# Mutating a minibinder against a fungal enoyl-CoA hydratase/isomerase

The target was enoyl-CoA hydratase/isomerase from Trichosporon asahii var. asahii.

Target sequence: MPEHVRVAQTDDEVWMVFMNSEPNNQLTAEFIGQLNGALDNVEQQWKDAGSKGGALVITSQIPKSFSAGIAEADSKDTKFINEVFEPLKTRLLTYPLVTIAAINGDALGAGFLLALLCDHRTIHSSKGTYSLQDAVLGHSIPDILKVMMKDAKAAEDTAGGKVWSTDDLYDAGLVEEVIDNGGMNLGMLGERSGEIAAEKGEASADGKHGKSKLQKFKDVLSKVKGKL

Starting minibinder: SRPKSVLFFDKDGKSVYVLRKRRDDDGDPVVNLYEATDDGEPEYIIDSSDEDEVYDVLSSLVDPESYNIRDFIIRLFER

All structures and binding outcomes here were predicted by computer, not measured.

## Round 1: K4W+V16I

The binder's Lys4 grazed the target's Asp11 and Glu191, while its Val16, on the second strand, rested against the target's Phe18 and Gln61.

Placed in the starting design, K4W+V16I seemed highly unfavorable to predicted binding. No reliable complex emerged. Removing a positive charge near two acids could have hurt, as could crowding at position 16.

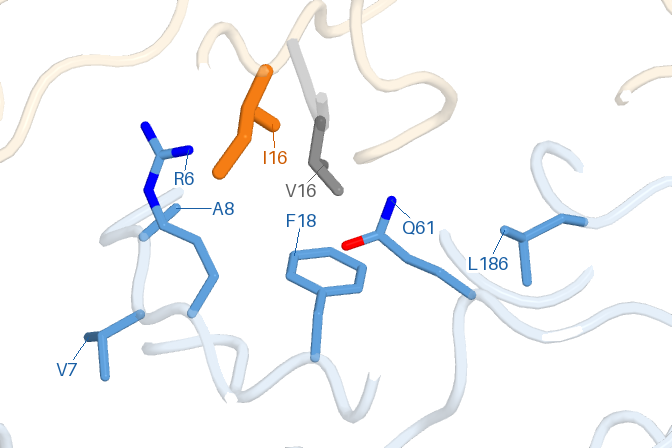
V16I is shown near the target's Phe18, Gln61 and Leu186, with the old side chain gray, the new one orange and target residues blue. Each close-up shows one of several predicted models, with close polar atoms joined by dashes; the text counts only contacts that most of the models share.

## Round 2: F9M+G40D

Phe9, on the binder's first strand, lay against the target's Gln61 and Leu186. Gly40, in a loop, brushed the target's Val7, Asn41 and Gln45.

The predicted outcome was a large loss of binding, with no dependable pose. Glycine permits backbone turns that aspartate resists, but the two mutations could not be judged separately.

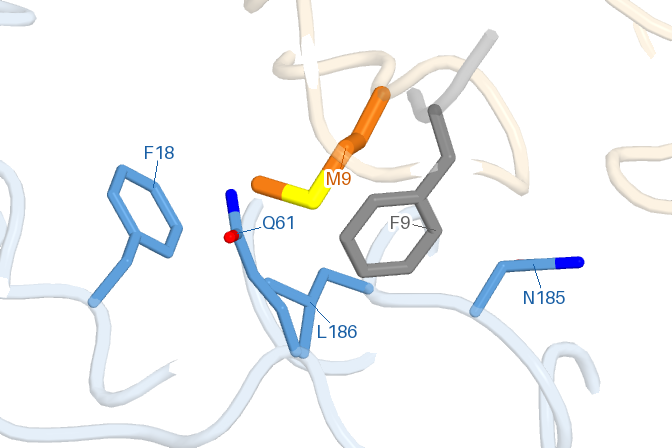
F9M is shown with the target's Phe18, Gln61, Asn185 and Leu186.

## Round 3: S5R+D39T

The binder's Ser5 hydrogen-bonded to the backbone of the target's Thr10, and the backbone of its Asp39 bonded to the target's Asn41.

Modelled target engagement fell far below that of the current lead, and the binder's placement became uncertain. Arginine may have been too long to replace serine's short-range bond.

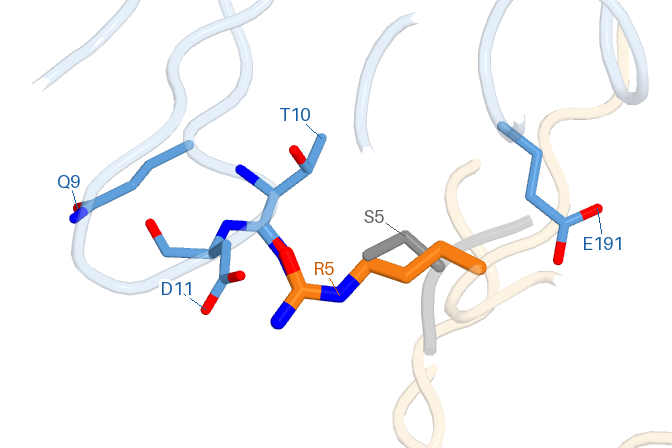
S5R is shown with the target's Gln9, Thr10, Asp11 and Glu191.

## Round 4: K14R+T37D

The binder's Lys14 lightly touched the target's Arg6, Asn20 and Gln61. Its Thr37 formed a backbone-to-backbone hydrogen bond with Val7, on a target strand.

With both applied, binding was expected to be greatly reduced, and no convincing pose remained. Aspartate favors extended backbones less than threonine does, which might have disturbed that pairing.

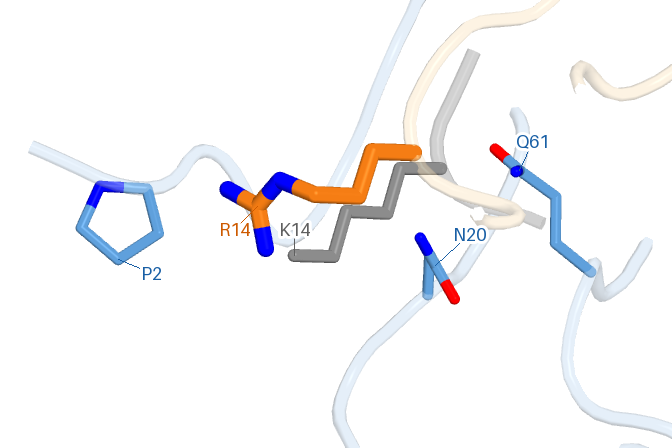
K14R is shown with the target's Pro2, Asn20 and Gln61.

## Round 5: K14H+Y67N

Both binder residues were peripheral: Lys14 skimmed the target's Arg6, Asn20 and Gln61, and Tyr67 its Asn185.

This pair appeared unfavorable to predicted binding. The backbone of His14 bonded to the target's Arg6, and Asn67 stayed near Asn185. The binder's Phe72 and Arg75 gained contacts with the target's Gly187 and Glu191, respectively. However, its Leu7 lost the target's Gly190, and its Val18 and Arg20 stopped packing on Thr10. The binder may have shifted, trading good strand contacts for less useful ones.

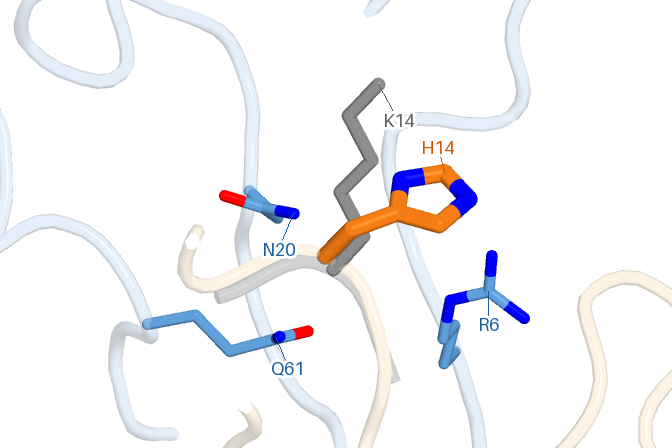
K14H is shown with the target's Arg6, Asn20 and Gln61.

## Round 6: S15A+A36I

The binder's Ser15 made slight contact with the target's Gln61. Its Ala36 sat against the target's Ala8 and Phe18 and bonded through its backbone to Arg6.

The result was a steep predicted loss of binding, without a trustworthy complex. A space suited to alanine's methyl group may not have admitted isoleucine.

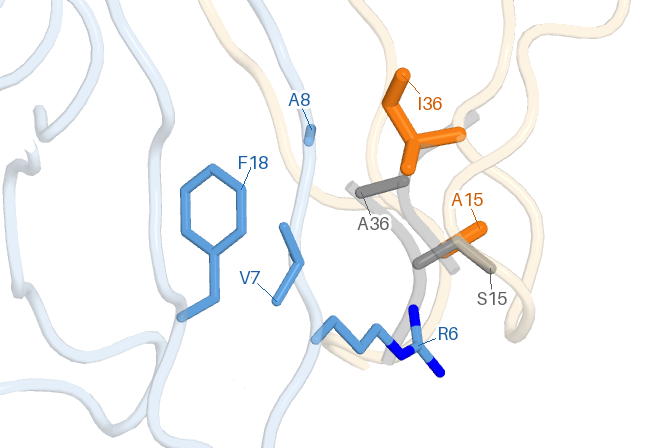
A36I and S15A are shown with the target's Arg6, Val7, Ala8 and Phe18.

## Round 7: V18I+E41I

Val18, on the binder's second strand, leaned on the target's Thr10. The binder's Glu41 had no stable contact with the target.

Predicted engagement improved over the starting design, and this variant became the current lead. Ile18 packed against the target's Ala8, suggesting that its extra carbon filled space over that small residue. Ile41 made no lasting contact, though an indirect contribution remained possible.

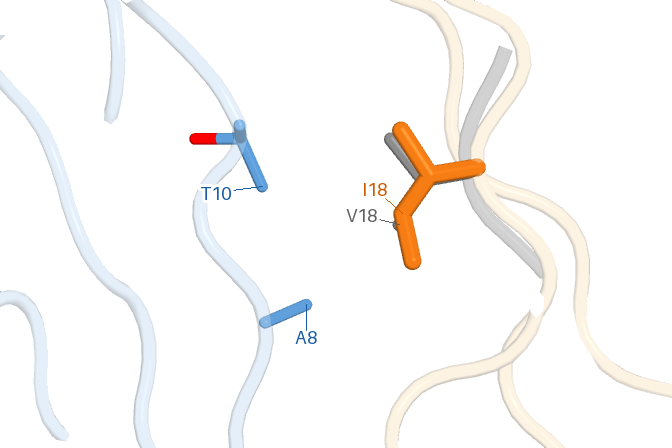
V18I is shown with the target's Ala8 and Thr10.

## Round 8: R2M+P3S+S5P+T37I

The binder's Arg2 formed a salt bridge with the target's Glu202, and its Pro3 grazed Asp11. Its Ser5 and Thr37 bonded to the backbones of the target's Thr10 and Val7, respectively.

With these four applied, predicted binding dropped sharply, and the pose was unresolved. Methionine cannot form a salt bridge, and proline lacks a hydroxyl and disrupts strands, so several causes were plausible.

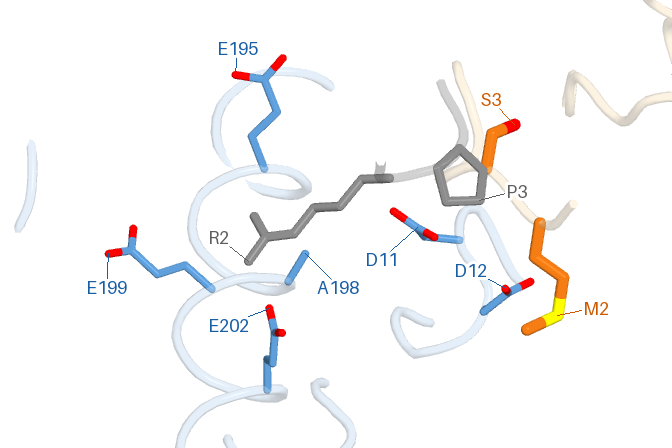
R2M and P3S are shown with the variant laid onto the earlier design's pose, near the target's Asp11, Asp12 and Glu202.

## Round 9: R2Q+T37V

In the current lead, Arg2 paired with the target's Glu202, and Thr37 with the backbone of its Val7.

The combination seemed strongly unfavorable to modelled binding. Val37 kept the backbone bond, but Gln2 found no steady partner, and the binder's Gly40 lost a backbone bond to the target's Gln45. The missing charge could explain this, as could a loop unsettled by losing threonine's hydroxyl.

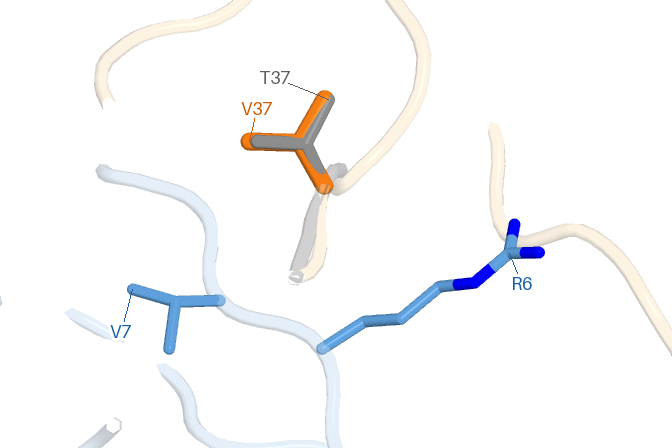
T37V is shown with the target's Arg6 and Val7.

## Round 10: V6R+K14N+S15V+Y34R

The binder's Val6 packed against the target's Glu191, its Lys14 backbone bonded to Arg6 and Gln61, and its Ser15 brushed Gln61. Tyr34, on its third strand, hydrogen-bonded to the backbone of the target's Gln9.

The outcome was a major predicted loss of binding, with no credible pose. Losing tyrosine's bond was one possible cause among several.

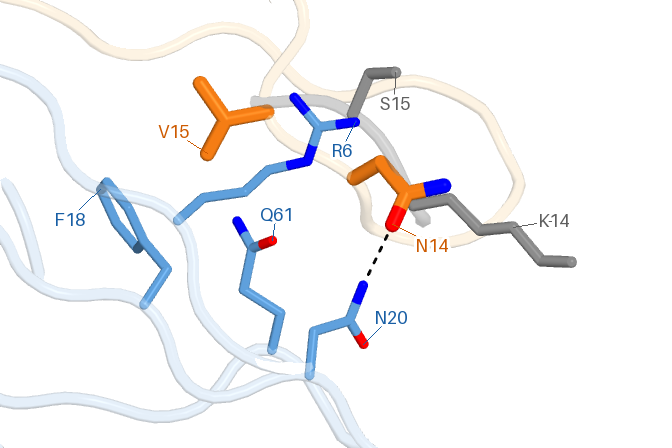
K14N and S15V are shown with the target's Arg6, Phe18, Asn20 and Gln61.

## Round 11: A36F+T37D

These neighboring binder residues met the target's sheet, Ala36 against Phe18 and Thr37 along the backbone of Val7.

Computed engagement was far poorer than in the current lead, and no reliable arrangement appeared. A bulky ring might have pushed the loop away, although T37D had also featured in an earlier loss.

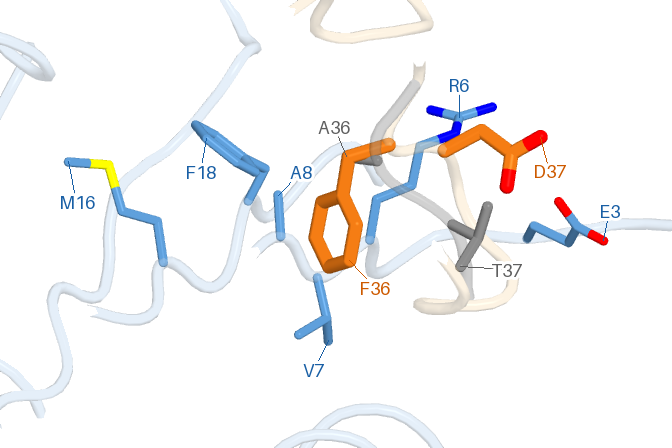
A36F and T37D are shown with the variant laid onto the earlier design's pose, near the target's Val7, Ala8 and Phe18.

## Round 12: P3K+S5N+V6N+Y34Q

The binder's Pro3 skimmed the target's Asp11, and its Val6 lay against Glu191. Its Ser5 and Tyr34 bonded to the target backbone at Thr10 and Gln9, respectively.

With this set applied, binding was expected to be much weaker, and the pose was indeterminate. Asparagine and glutamine can hydrogen-bond, but perhaps not with the geometry of the hydroxyls they replaced.

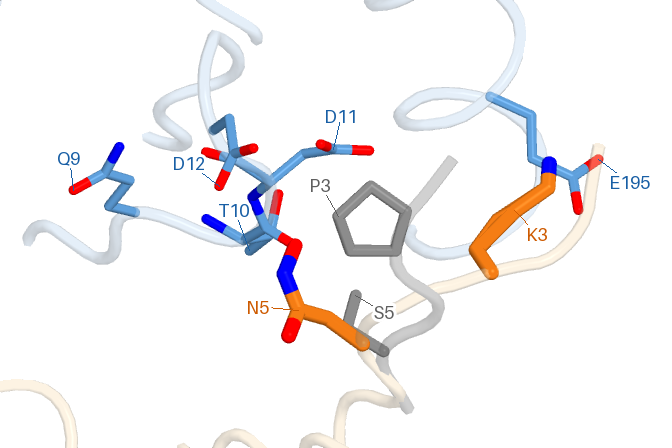
S5N and P3K are shown with the target's Gln9, Thr10, Asp11 and Asp12.

## Round 13: F9M+A36L

The binder's Phe9 contacted the target's Gln61 and Leu186, and its Ala36 contacted Phe18.

Together, the mutations looked very unfavorable to predicted binding, leaving no dependable complex. Leucine, like isoleucine and phenylalanine before it, may have overfilled position 36. The effect of Met9 again could not be separated.

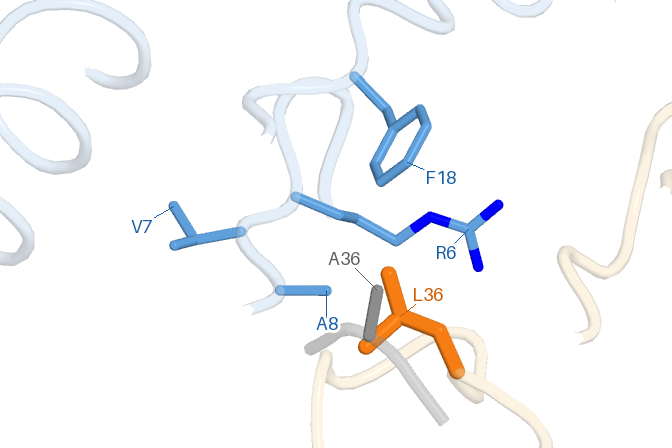
A36L is shown with the target's Arg6, Val7, Ala8 and Phe18.

## Round 14: S15G+Y34W

The binder's Ser15 just reached the target's Gln61, while its Tyr34 bonded to the backbone of Gln9.

A large predicted loss of binding followed, with the binder's position in doubt. Tryptophan preserved aromatic character but lacked the hydroxyl, and glycine may have loosened the loop at position 15.

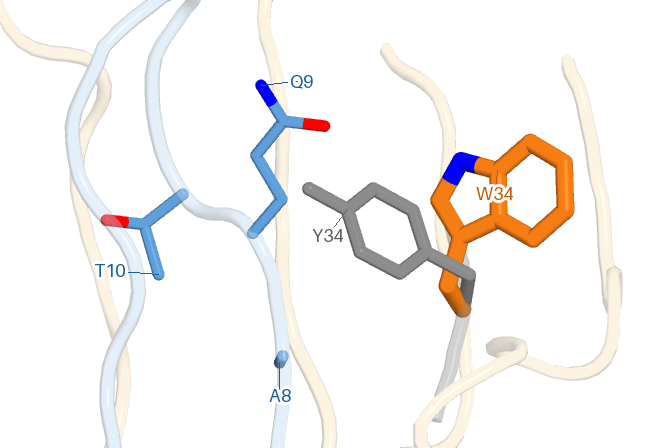
Y34W is shown with the target's Ala8, Gln9 and Thr10.

## Round 15: F9I+V16T+T37Y+Y67S

The binder's Phe9 and Val16 covered the target's Gln61, and also touched Leu186 and Phe18, respectively. Its Thr37 paired with the target's Val7, and its Tyr67 grazed Asn185.

Predicted engagement fell well short of the current lead, and no convincing pose formed. Threonine placed a hydroxyl at a largely nonpolar contact at position 16, but the other mutations could equally have been responsible.

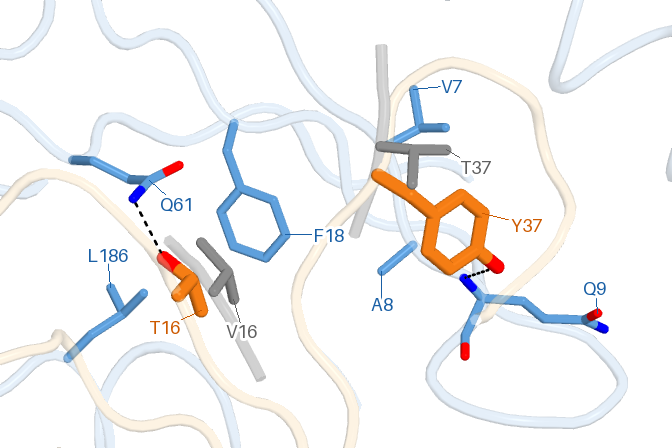
T37Y and V16T are shown with the target's Val7, Gln9, Phe18 and Gln61.

## Round 16: S5T+D38L

The binder's Ser5 bonded to the backbone of the target's Thr10. Its Asp38 lay against the target's Glu3, bringing two negative charges together.

With both applied, predicted binding was enhanced, and the variant became the current lead. Thr5 kept the hydrogen bond and added packing against Thr10. Leu38 contacted the target's Glu3, Val5 and Gln34, presumably replacing repulsion with nonpolar contact. Either mutation, or both, could have supplied the gain.

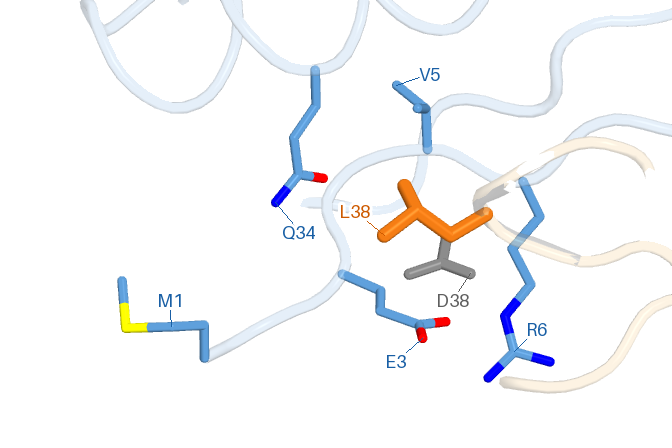
D38L is shown with the target's Glu3, Val5 and Gln34.

## Round 17: F9M+Y67T+F72W+R75V

The binder's Phe9 now packed only on the target's Gln61. Its Tyr67 and Phe72 brushed Asn185, and Arg75, in the same helix as Phe72, had no steady target partner.

This set seemed favorable to predicted binding and was carried forward. Met9 reached both Gln61 and Leu186, while the other three new residues made no stable target contact. The binder's Val16 gained the target's Leu186, and its Leu7 exchanged the target's Phe18 for Met16.

Flexible methionine may have let this patch settle more closely. Since F9M had also appeared in two large losses, any benefit was either masked there or dependent on the surrounding mutations.

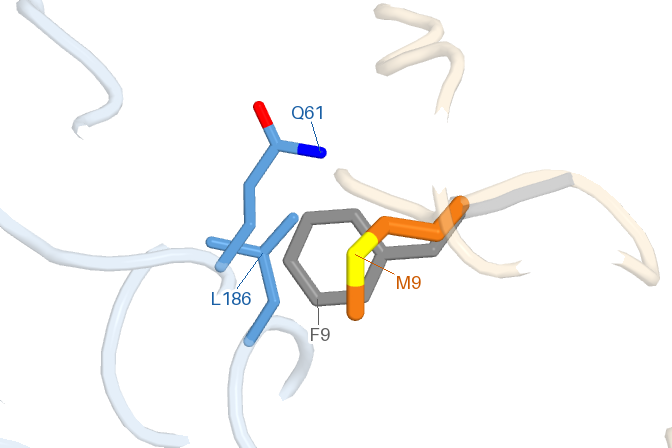
F9M is shown with the target's Gln61 and Leu186.

## Round 18: K14N+A36F

The backbone of the binder's Lys14 bonded to the target's Gln61, and its Ala36 rested on Phe18.

The outcome was a heavy predicted loss of binding, without a trustworthy pose, so the current lead stood. Crowding at position 36 again fitted the result, although every variant altering Lys14 had also fared worse.

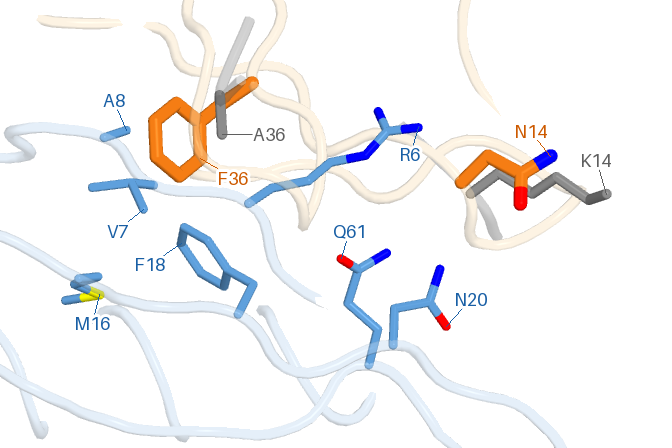
A36F and K14N are shown with the variant laid onto the earlier design's pose, near the target's Arg6, Phe18 and Gln61.

## The final design

The best design came from round 17 and carried S5T+F9M+V18I+D38L+E41I+Y67T+F72W+R75V. Its predicted binding was far better than the start's, and its interface was modelled with confidence.

Final sequence: SRPKTVLFMDKDGKSVYILRKRRDDDGDPVVNLYEATLDGIPEYIIDSSDEDEVYDVLSSLVDPESTNIRDWIIVLFER

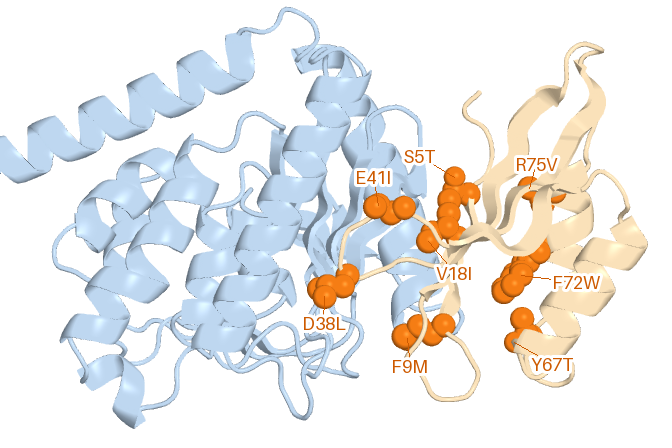
The whole final complex is shown with the target pale blue, the binder pale orange and side chains differing from the start as orange spheres.

## What the target wanted from a binder

The predictions favored medium-sized nonpolar side chains on the binder's first two strands. Leu7, Met9, Val16 and Ile18 together covered the target's Ala8, Thr10, Met16, Phe18, Gln61, Leu186 and Gly190.

The preferred designs also held the target's backbone, with hydroxyl-bearing Thr5 and Tyr34 bonding to Thr10 and Gln9, and the binder's Thr37 pairing with Val7. Complementary charges flanked these contacts: the binder's Lys4 met Glu191, its Arg20 met Asp11 and Asp12, and its Glu35 met Arg6. In the binder's loop, the predictions favored small Ala36, nonpolar Leu38 rather than an acid beside the target's Glu3, and retention of Gly40.

They argued against enlarging binder position 36, losing the hydroxyl at 5 or 34, and replacing Arg2, Lys14 or Thr37. Because mutations always came in groups, these preferences remained inferences from recurring patterns.